Side-chain replacements in an antibody Fv against an HPt domain

The target is a histidine phosphotransfer (HPt) domain-containing protein from Planctomycetota. The site is a mostly helical surface with an adjoining loop, mixing hydrophobic and charged side chains.

Target sequence: MTATTVATGPIYSTFGDDPDMGELVDMFVGEIPDRIAALEAQFAEGDLTRLGQTAHQLKGAAGSYGFPCVTPVAARVEAAAKGNEPEDRVREALDELVAMCGRMRAGAGQ

Starting Fv: VH: EVQLVESGGGLVQPGGSLRLSCAASGFTKSIGRMHWVRQAPGKGLEWVASIISNLKNTYYADSVKGRFTISADTSKNTAYLQMNSLRAEDTAVYYCARLSFSERSLIGLAYWGQGTLVTVSS VL: DIQMTQSPSSLSASVGDRVTITCRASQSDFIPLAWYQQKPGKAPKLLIYSTSKLQSGVPSRFSGSRSGTDFTLTISSLQPEDFATYYCQQVSLLSAFRPTFGQGTKVEIK

Predicted starting complex, target first:
């Protein structure tokens, strides 16, 4: 176990205290586990086309809900999938995305 | 019950400008989540622009990017579409529509205005 | 990003006929679909949301379903007021602010 893994805490939306966006952010964060389950299933099935498409959609939407840090990580999954990179490279990219998504939280933070 | 009313359409020459308004009434929390959708005569529906609840995040169809600007004024409960450098292909009925949702899912564009006609002609 | 291909572009039918309209999405995983009805000179009206749920006030002769990437709107017994143009739209948090519509299907009197 490395200190890097422990040092990264929850990620809150940059719009979490926005009175209109808070509800949409809650819905977006609430859907993230299902989106990750879809990515994992697509990877397990070897369906790199669907994996790239799902990652592309998450890349495009994360900033809209105030999670700009997710965008580059989702982009790496998309690029690995569309480039038909070796399974281990796709797995690494997907592991980073899953780890980052696990840190996402609704609300405004501190 | 939410009502949306568009205004500001009319006849304008190519290269001209026009500003559309979409006034919302009836129990809305905000003026965000607004969309402009246009329909050229005899054609289908074409999404044009969207503004989300923070009023900073705006999205545009490629056909209008750089020429149109969506905005909103929360105090007036009104969204706007500023259309510059108008072209003949911008001729359409322009609808505003609002994205609706329940606590756990999106519904879609449940509220539409009646439309305002924009004609771009010499 | 998500492409919606709607078919047919038009059809002719008689009162009492069963009418089926298809909308194909480029991706179907957790993709809710909405259906709209539009009569000449009027704004579109939401009929179906979440693929199969009827909007309030919509007659039960309308139904929506999905098989894979194919989404279907069915009118079980066409009525005179159902002659209109119908549009599909994919509605998800990933695409909510960049909506796309199918090309439309005009249902005409035979």
């Amino acid at each position: 176990m490395t200190a890097t893994t422990v040092a990264t805490g929850p990620i809150y939306s940059t719009f979490g205290d926005d009175p209109d966006m808070g509800e949409l952010v809650d819905m977006f964060v609430g859907e993230i586990p299902d989106r990750i389950a879809a990515l994992e299933a697509q990877f397990a099935e070897g369906d790199l086309t669907r994996l790239g498409q799902t990652a592309h959609q998450l890349k495009g939407a994360a900033g809209s809900y105030g999670f700009p840090c997710v965008t580059p990580v989702a982009a790496r999954v998309e690029a690995a999938a569309k480039g038909n990179e070796p399974e281990d490279r796709v797995r690494e990219a997907l592991d980073e995305l899953v780890a980052m998504c696990g840190r996402m939280r609704a609300g405004a933070g501190q | 019950e939410v009502q949306l009313v568009e205004s500001g359409g009319g006849l304008v020459q190519p290269g001209g400008s026009l500003r559309l308004s979409c006034a919302a009434s009836g129990f809305t929390k905000s003026i965000g989540r607004m969309h402009w959708v246009r329909q050229a005569p005899g054609k289908g529906l074409e999404w044009v622009a969207s503004i989300i609840s923070n009023l900073k995040n705006t999205y545009y169809a490629d056909s209008v990017k750089g020429r149109f600007t969506i905005s909103a004024d929360t105090s007036k409960n009104t969204a706007y579409l500023q259309m510059n450098s108008l072209r003949a292909e911008d001729t359409a009925v322009y609808y505003c529509a609002r994205l609706s949702f329940s606590e756990r899912s999106l519904i879609g564009l449940a509220y539409w205005g009646q439309g305002t006609l924009v004609t771009v002609s010499s | 990003d998500i492409q919606m291909t709607q078919s047919p572009s038009s059809l002719s039918a008689s009162v009492g006929d069963r009418v089926t309209i298809t909308c194909r999405a480029s991706q179907s995983d957790f993709i809710p679909l909405a259906w709209y009805q539009q009569k000449p000179g009027k704004a579109p009206k939401l009929l179906i949301y979440s693929t199969s749920k009827l909007q309030s006030g919509v007659p039960s002769r309308f139904s929506g379903s999905r098989s894979g990437t194919d989404f279907t709107l069915t009118i079980s017994s066409l009525q005179p007021e159902d002659f209109a143009t119908y549009y599909c739209q994919q509605v998800s948090l990933l695409s909510a602010f960049r909506p796309t519509f199918g090309q439309g299907t005009k249902v005409e009197i035979k």

Antibody residues carry H: (heavy) or L: (light) and are numbered sequentially along each chain; unprefixed residues are the target's. All structures and binding effects here come from computation, not experiment. Each step modifies the baseline, the best design so far, and is compared with it.

Step 1. H:Y59→R, L:D29→L and L:R98→P together are predicted to be very harmful. The baseline has a hydrogen bond from H:Y59 to S64, while L:D29 bonds to Q42 and forms a salt bridge with R50; L:R98 makes no lasting contact. The variant cannot be placed reliably, and no single replacement can be blamed.

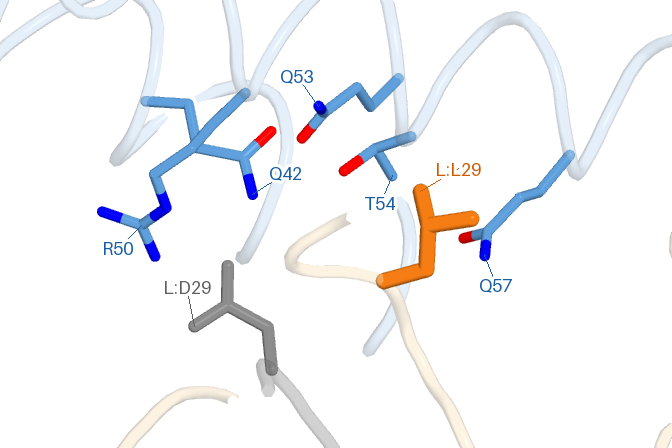
L:D29→L overlaid on the earlier pose near Q42, R50 and Q57, with the old side chain gray, the new one orange and target residues blue. Only one of the repeated predictions is pictured each time, with dashes for its possible hydrogen bonds; the description keeps to bonds found in a majority of the models.

Step 2. With L:L93→D, predicted affinity falls sharply. This CDR-L3 leucine lies against M27, F28, E31 and Y65, and its backbone bonds to Y65. The variant's pose is uncertain, but a carboxylate probably suits neither the hydrophobic patch nor the like charge of E31.

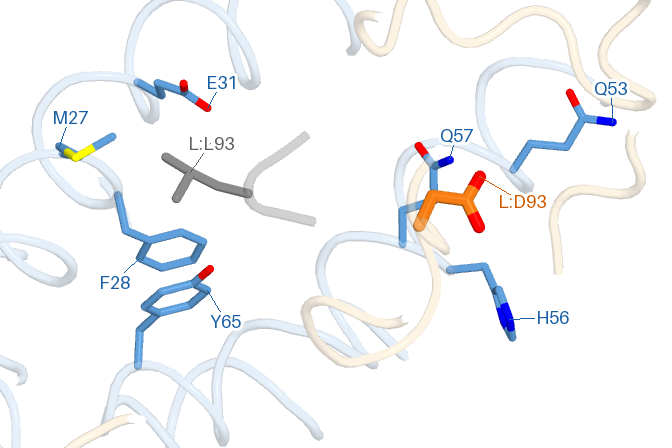
L:L93→D overlaid on the earlier pose near M27, F28, E31 and Y65.

Step 3. L:D29→G is inferior by the score. Glycine in CDR-L1 keeps neither the Q42 hydrogen bond nor the R50 salt bridge, suggesting that the aspartate's polar contacts are useful.

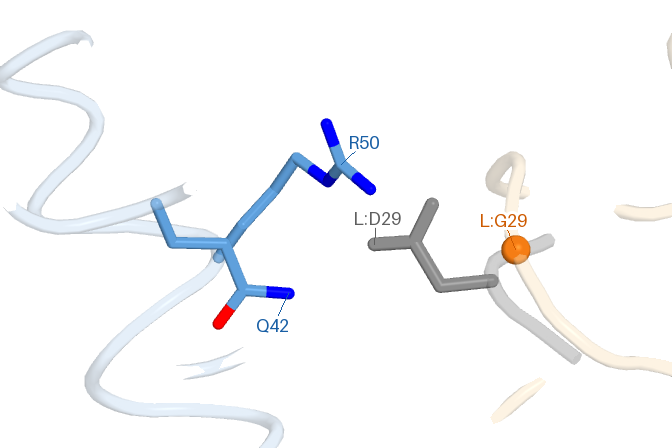
L:D29→G with Q42 and R50.

Step 4. The combination H:S30→D, H:Y59→K and L:F30→Y is predicted to be harmless, though no better. The pose shifts, and the heavy-chain replacements give up hydrogen bonds to D20 and S64, respectively. The new tyrosine trades packing at A38 for packing and hydrogen bonds with E31 and R35, which may compensate.

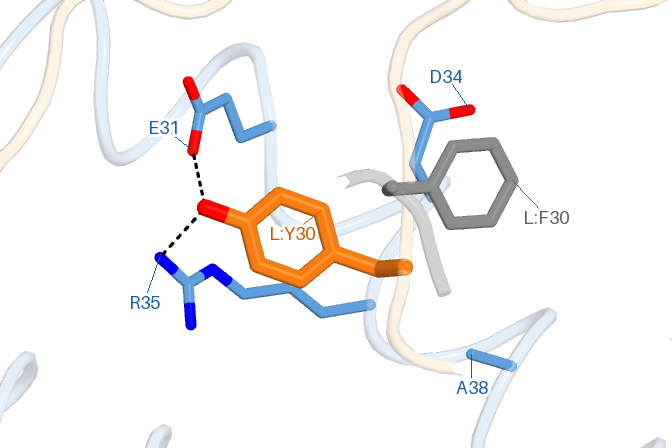
L:F30→Y with E31, R35 and A38.

Step 5. Predicted affinity rises with H:L55→N, H:E103→K and H:S105→K, and all three are carried forward. Contacts do not explain the gain: H:55 stays clear of the target, H:103 loses a faint touch on M27, and H:105 keeps one. A more positive CDR-H3 may complement the site's acidic residues at a distance.

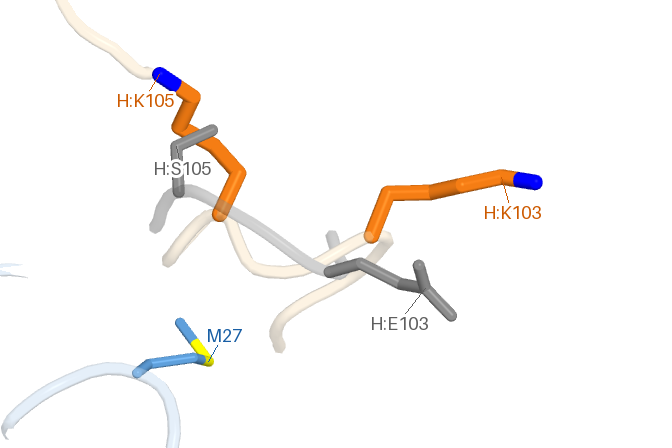
H:S105→K and H:E103→K with M27.

Step 6. H:I31→M, H:S53→H and L:Q27→L have a neutral predicted effect. Histidine in CDR-H2 turns marginal contacts into packing against F15, D18 and M21, and bonds to D18. However, H:31 stops grazing D20, L:27 keeps Q53 but loses its hydrogen bond to Q57, and L:F30 leaves R35 and A38. Gains and losses may cancel.

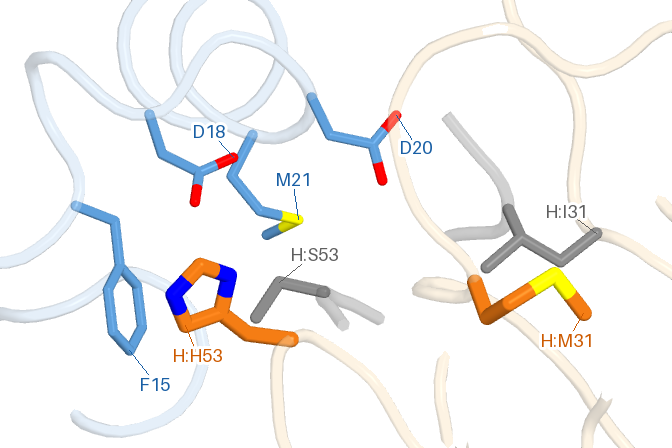
H:S53→H and H:I31→M with F15, D18, D20 and M21.

Step 7. H:I52→F is predicted to stabilize the complex and joins the baseline. Isoleucine at this CDR-H2 position rests on M21, whereas phenylalanine reaches L24 as well. The larger ring probably buries more hydrophobic surface.

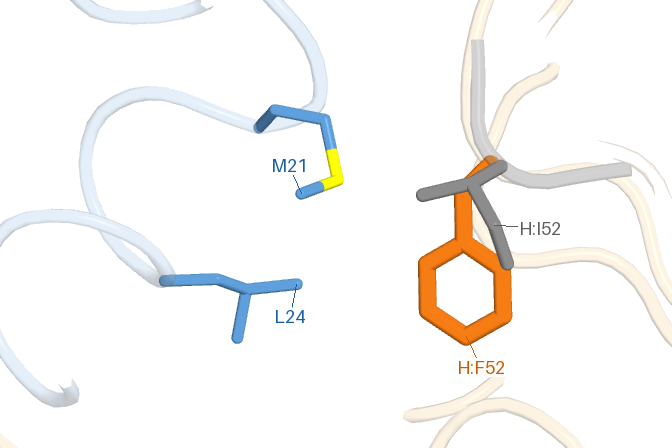
H:I52→F with M21 and L24.

Step 8. For H:R33→V, the predicted effect is negative. The long CDR-H1 arginine lies against L24, which valine only brushes. H:G32 also loses its backbone bond to D20, and L:F97 leaves M21. New contacts from L:L94 to F28 and L:F97 to A61 apparently do not make up for this.

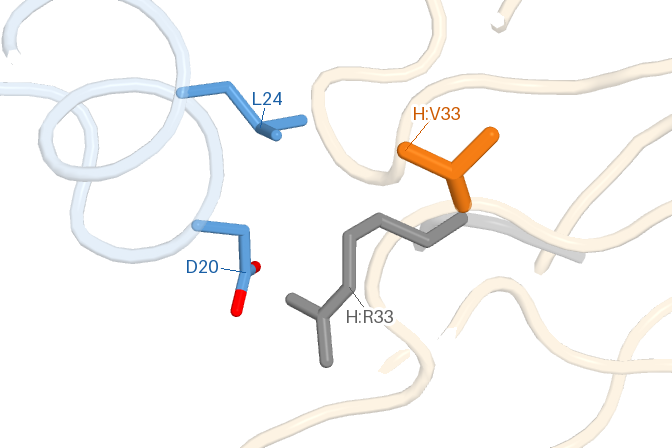
H:R33→V with D20 and L24.

Step 9. The variant with L:K53→N, L:L94→I and L:A96→L is superior by the score and becomes the baseline. L:53 remains off the interface, L:94 still sits against R35 and Q57, and L:96 adds a light touch on L24 to one on Y65. Meanwhile, H:F101 and H:R104 lose packing at M27. CDR-L3 may fit better, but the contacts give no clear explanation.

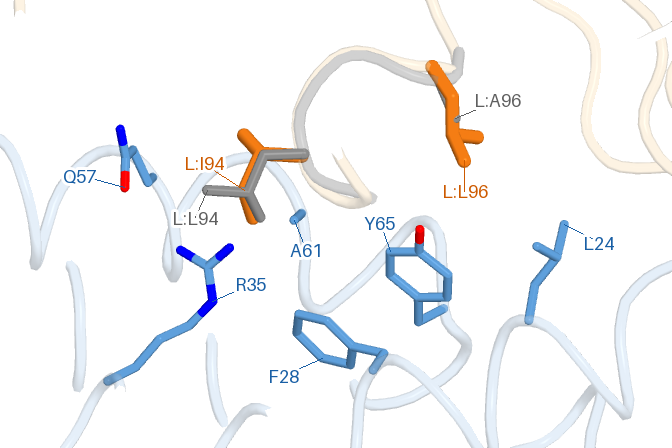
L:L94→I and L:A96→L with L24, R35, Q57 and Y65.

Step 10. L:P32→Y leaves predicted affinity about level. Neither side chain engages the target. L:F30 gains contact with E31 and L:I94 with A61, while H:N57 loses its bond to the S64 backbone.

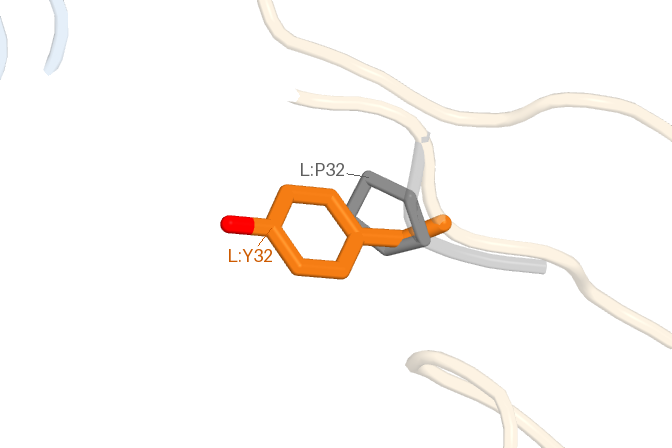
L:P32→Y, with no target residue close enough to draw.

Step 11. H:I31→S, H:N54→I and H:R104→K are jointly predicted to be harmless but not helpful. Faint contacts vanish at H:31 (D20) and H:104 (D26, M27), and one appears at H:54 (D20). The loss of H:R98's salt bridge with D20 may be offset as H:R33 bonds to the D20 backbone, H:F101 regains M27 and L:Q27 bonds to Q57.

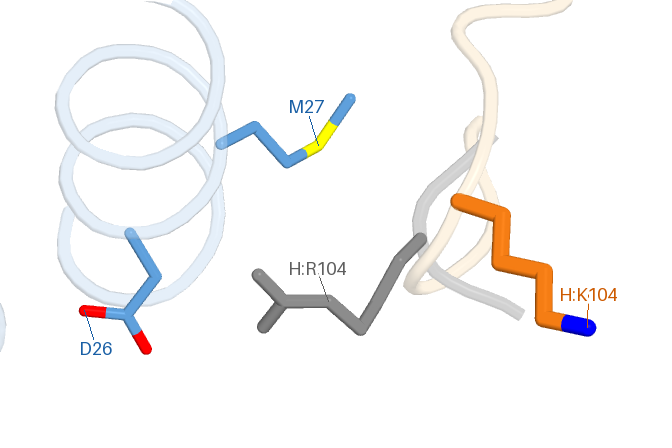
H:R104→K with D26 and M27.

Step 12. Alone, H:I31→S is on a par with the baseline by the score. Both side chains merely graze D20, so this position seems to matter little. H:R33 again gains a bond to the D20 backbone, without clear benefit.

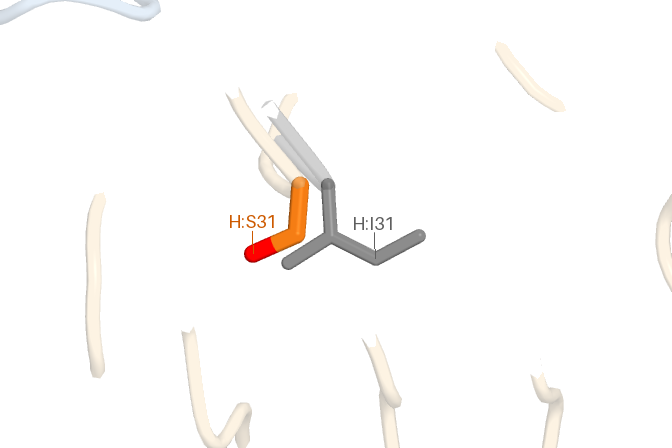
H:I31→S, with no target residue close enough to draw.

Step 13. Combining H:F52→I, H:R104→K and L:L96→P is predicted to destabilize the complex greatly. H:52 loses L24, undoing step 7, and lysine only brushes M27. Proline settles against Y65 but leaves L24 and may constrain CDR-L3. H:N57 and H:Y59 also lose their bonds to S64. The reversion probably contributes, though its share is unknown.

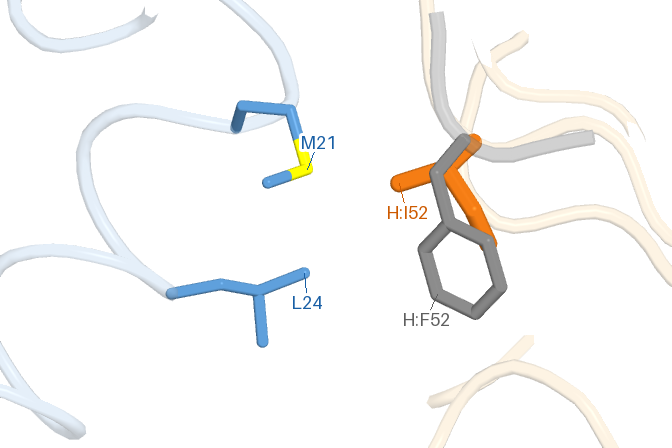
H:F52→I with M21 and L24.

Step 14. H:R33→K, H:L106→G and L:F97→L send predicted affinity steeply down. Lysine preserves the salt bridge that H:R33 now makes with D20, but not its packing against L24. Glycine gives up slight contacts with L24 and M27, and L:97 keeps Y65 while losing M21 and S64. H:N57 releases F15 and S64. Although H:F101 and H:I107 gain M27, thinner coverage of M21 and L24 is a plausible cause.

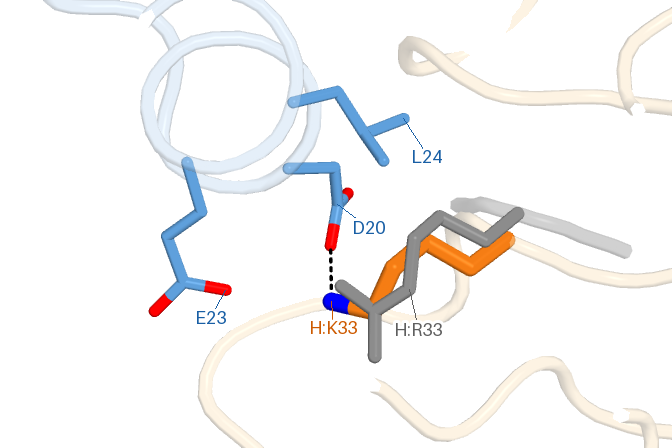
H:R33→K with D20, E23 and L24.

Step 15. The predicted effect of H:S53→Q, L:D29→E and L:L93→N is strongly negative. Glutamine gains packing at F15 and D18 and a bond to D18, but glutamate, despite its charge, loses the R50 salt bridge. Asparagine retains the backbone bond to Y65, meets F28, and bonds to E31 and the M27 backbone, yet gives up leucine's packing against M27, E31 and Y65. Elsewhere, CDR-H3 regains M27 and L:Q27 leaves Q53. As in step 2, a polar L:93 may be costly, though it is not isolated here.

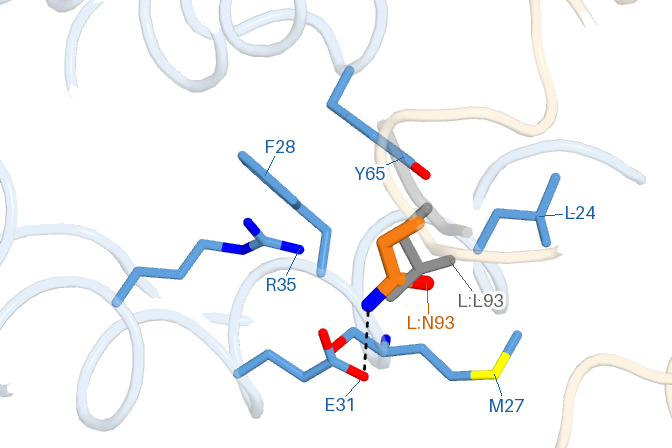
L:L93→N with M27, F28, E31 and Y65.

Step 16. A design bearing H:L106→W, L:L96→F and L:F97→S is far inferior by the score. No dependable pose emerges. Both leucines lie at the edge of L24, where larger rings might crowd, and serine removes the ring that covers M21, S64 and Y65.

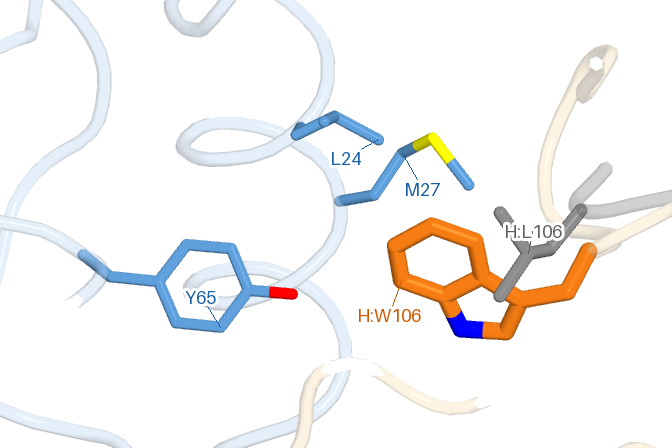
H:L106→W overlaid on the earlier pose near L24, M27 and Y65.

Step 17. H:R33→H, H:R104→Y and L:F97→H are predicted to be harmful as a set. H:33 keeps L24 but loses D20, as do H:S30, H:G32 and H:R98. Tyrosine just skims M27, and L:97 exchanges M21, S64 and Y65 for a slight touch on G60. New contacts from H:S53 to D20, H:N54 to M21 and L:Q27 to Q57 seem insufficient to compensate.

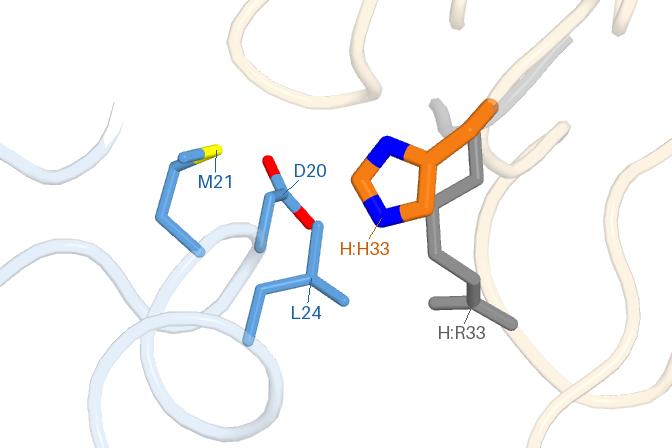
H:R33→H with D20, M21 and L24.

The best design is the baseline from step 9, carrying H:I52→F, H:L55→N, H:E103→K, H:S105→K, L:K53→N, L:L94→I and L:A96→L. It is far superior to the start by the score, and its interface is modelled with confidence.

Final Fv: VH: EVQLVESGGGLVQPGGSLRLSCAASGFTKSIGRMHWVRQAPGKGLEWVASIFSNNKNTYYADSVKGRFTISADTSKNTAYLQMNSLRAEDTAVYYCARLSFSKRKLIGLAYWGQGTLVTVSS VL: DIQMTQSPSSLSASVGDRVTITCRASQSDFIPLAWYQQKPGKAPKLLIYSTSNLQSGVPSRFSGSRSGTDFTLTISSLQPEDFATYYCQQVSLISLFRPTFGQGTKVEIK

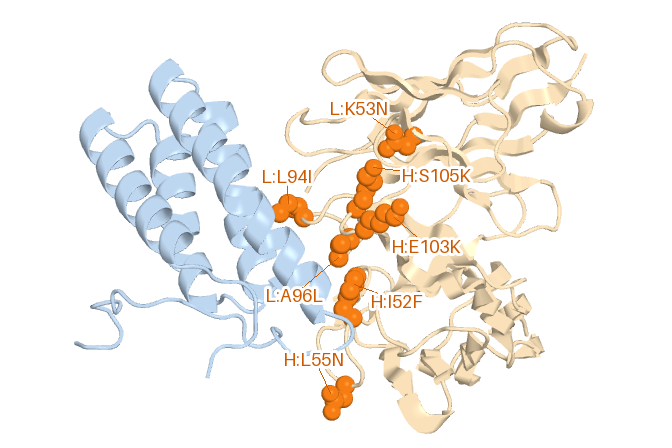
The final complex, with the target pale blue, the binder pale orange and side chains that differ from the start as orange spheres.

For this target, the predictions favor hydrophobic coverage of M21, L24, M27 and Y65. Single replacements support an aromatic ring at H:52, leucine over aspartate at L:93, a long arginine at H:33 and aspartate at L:29 facing R50. Phenylalanine at L:97 and a more positive CDR-H3 also look favorable, on evidence from combined changes only.

In the final model, H:S30, H:G32, H:R33 and H:R98 surround D20 with hydrogen bonds and positive charge, while H:N57 and H:Y59 bond to S64. Nonpolar side chains cover E23 and L24 (H:F101) and the region around R35 (L:F30 and L:I94). The predictions argue against polar residues at L:93 or L:97, shortening H:33 and removing the R50 salt bridge. Extra hydrogen bonds bring no predicted gain in the variants that also give up established packing.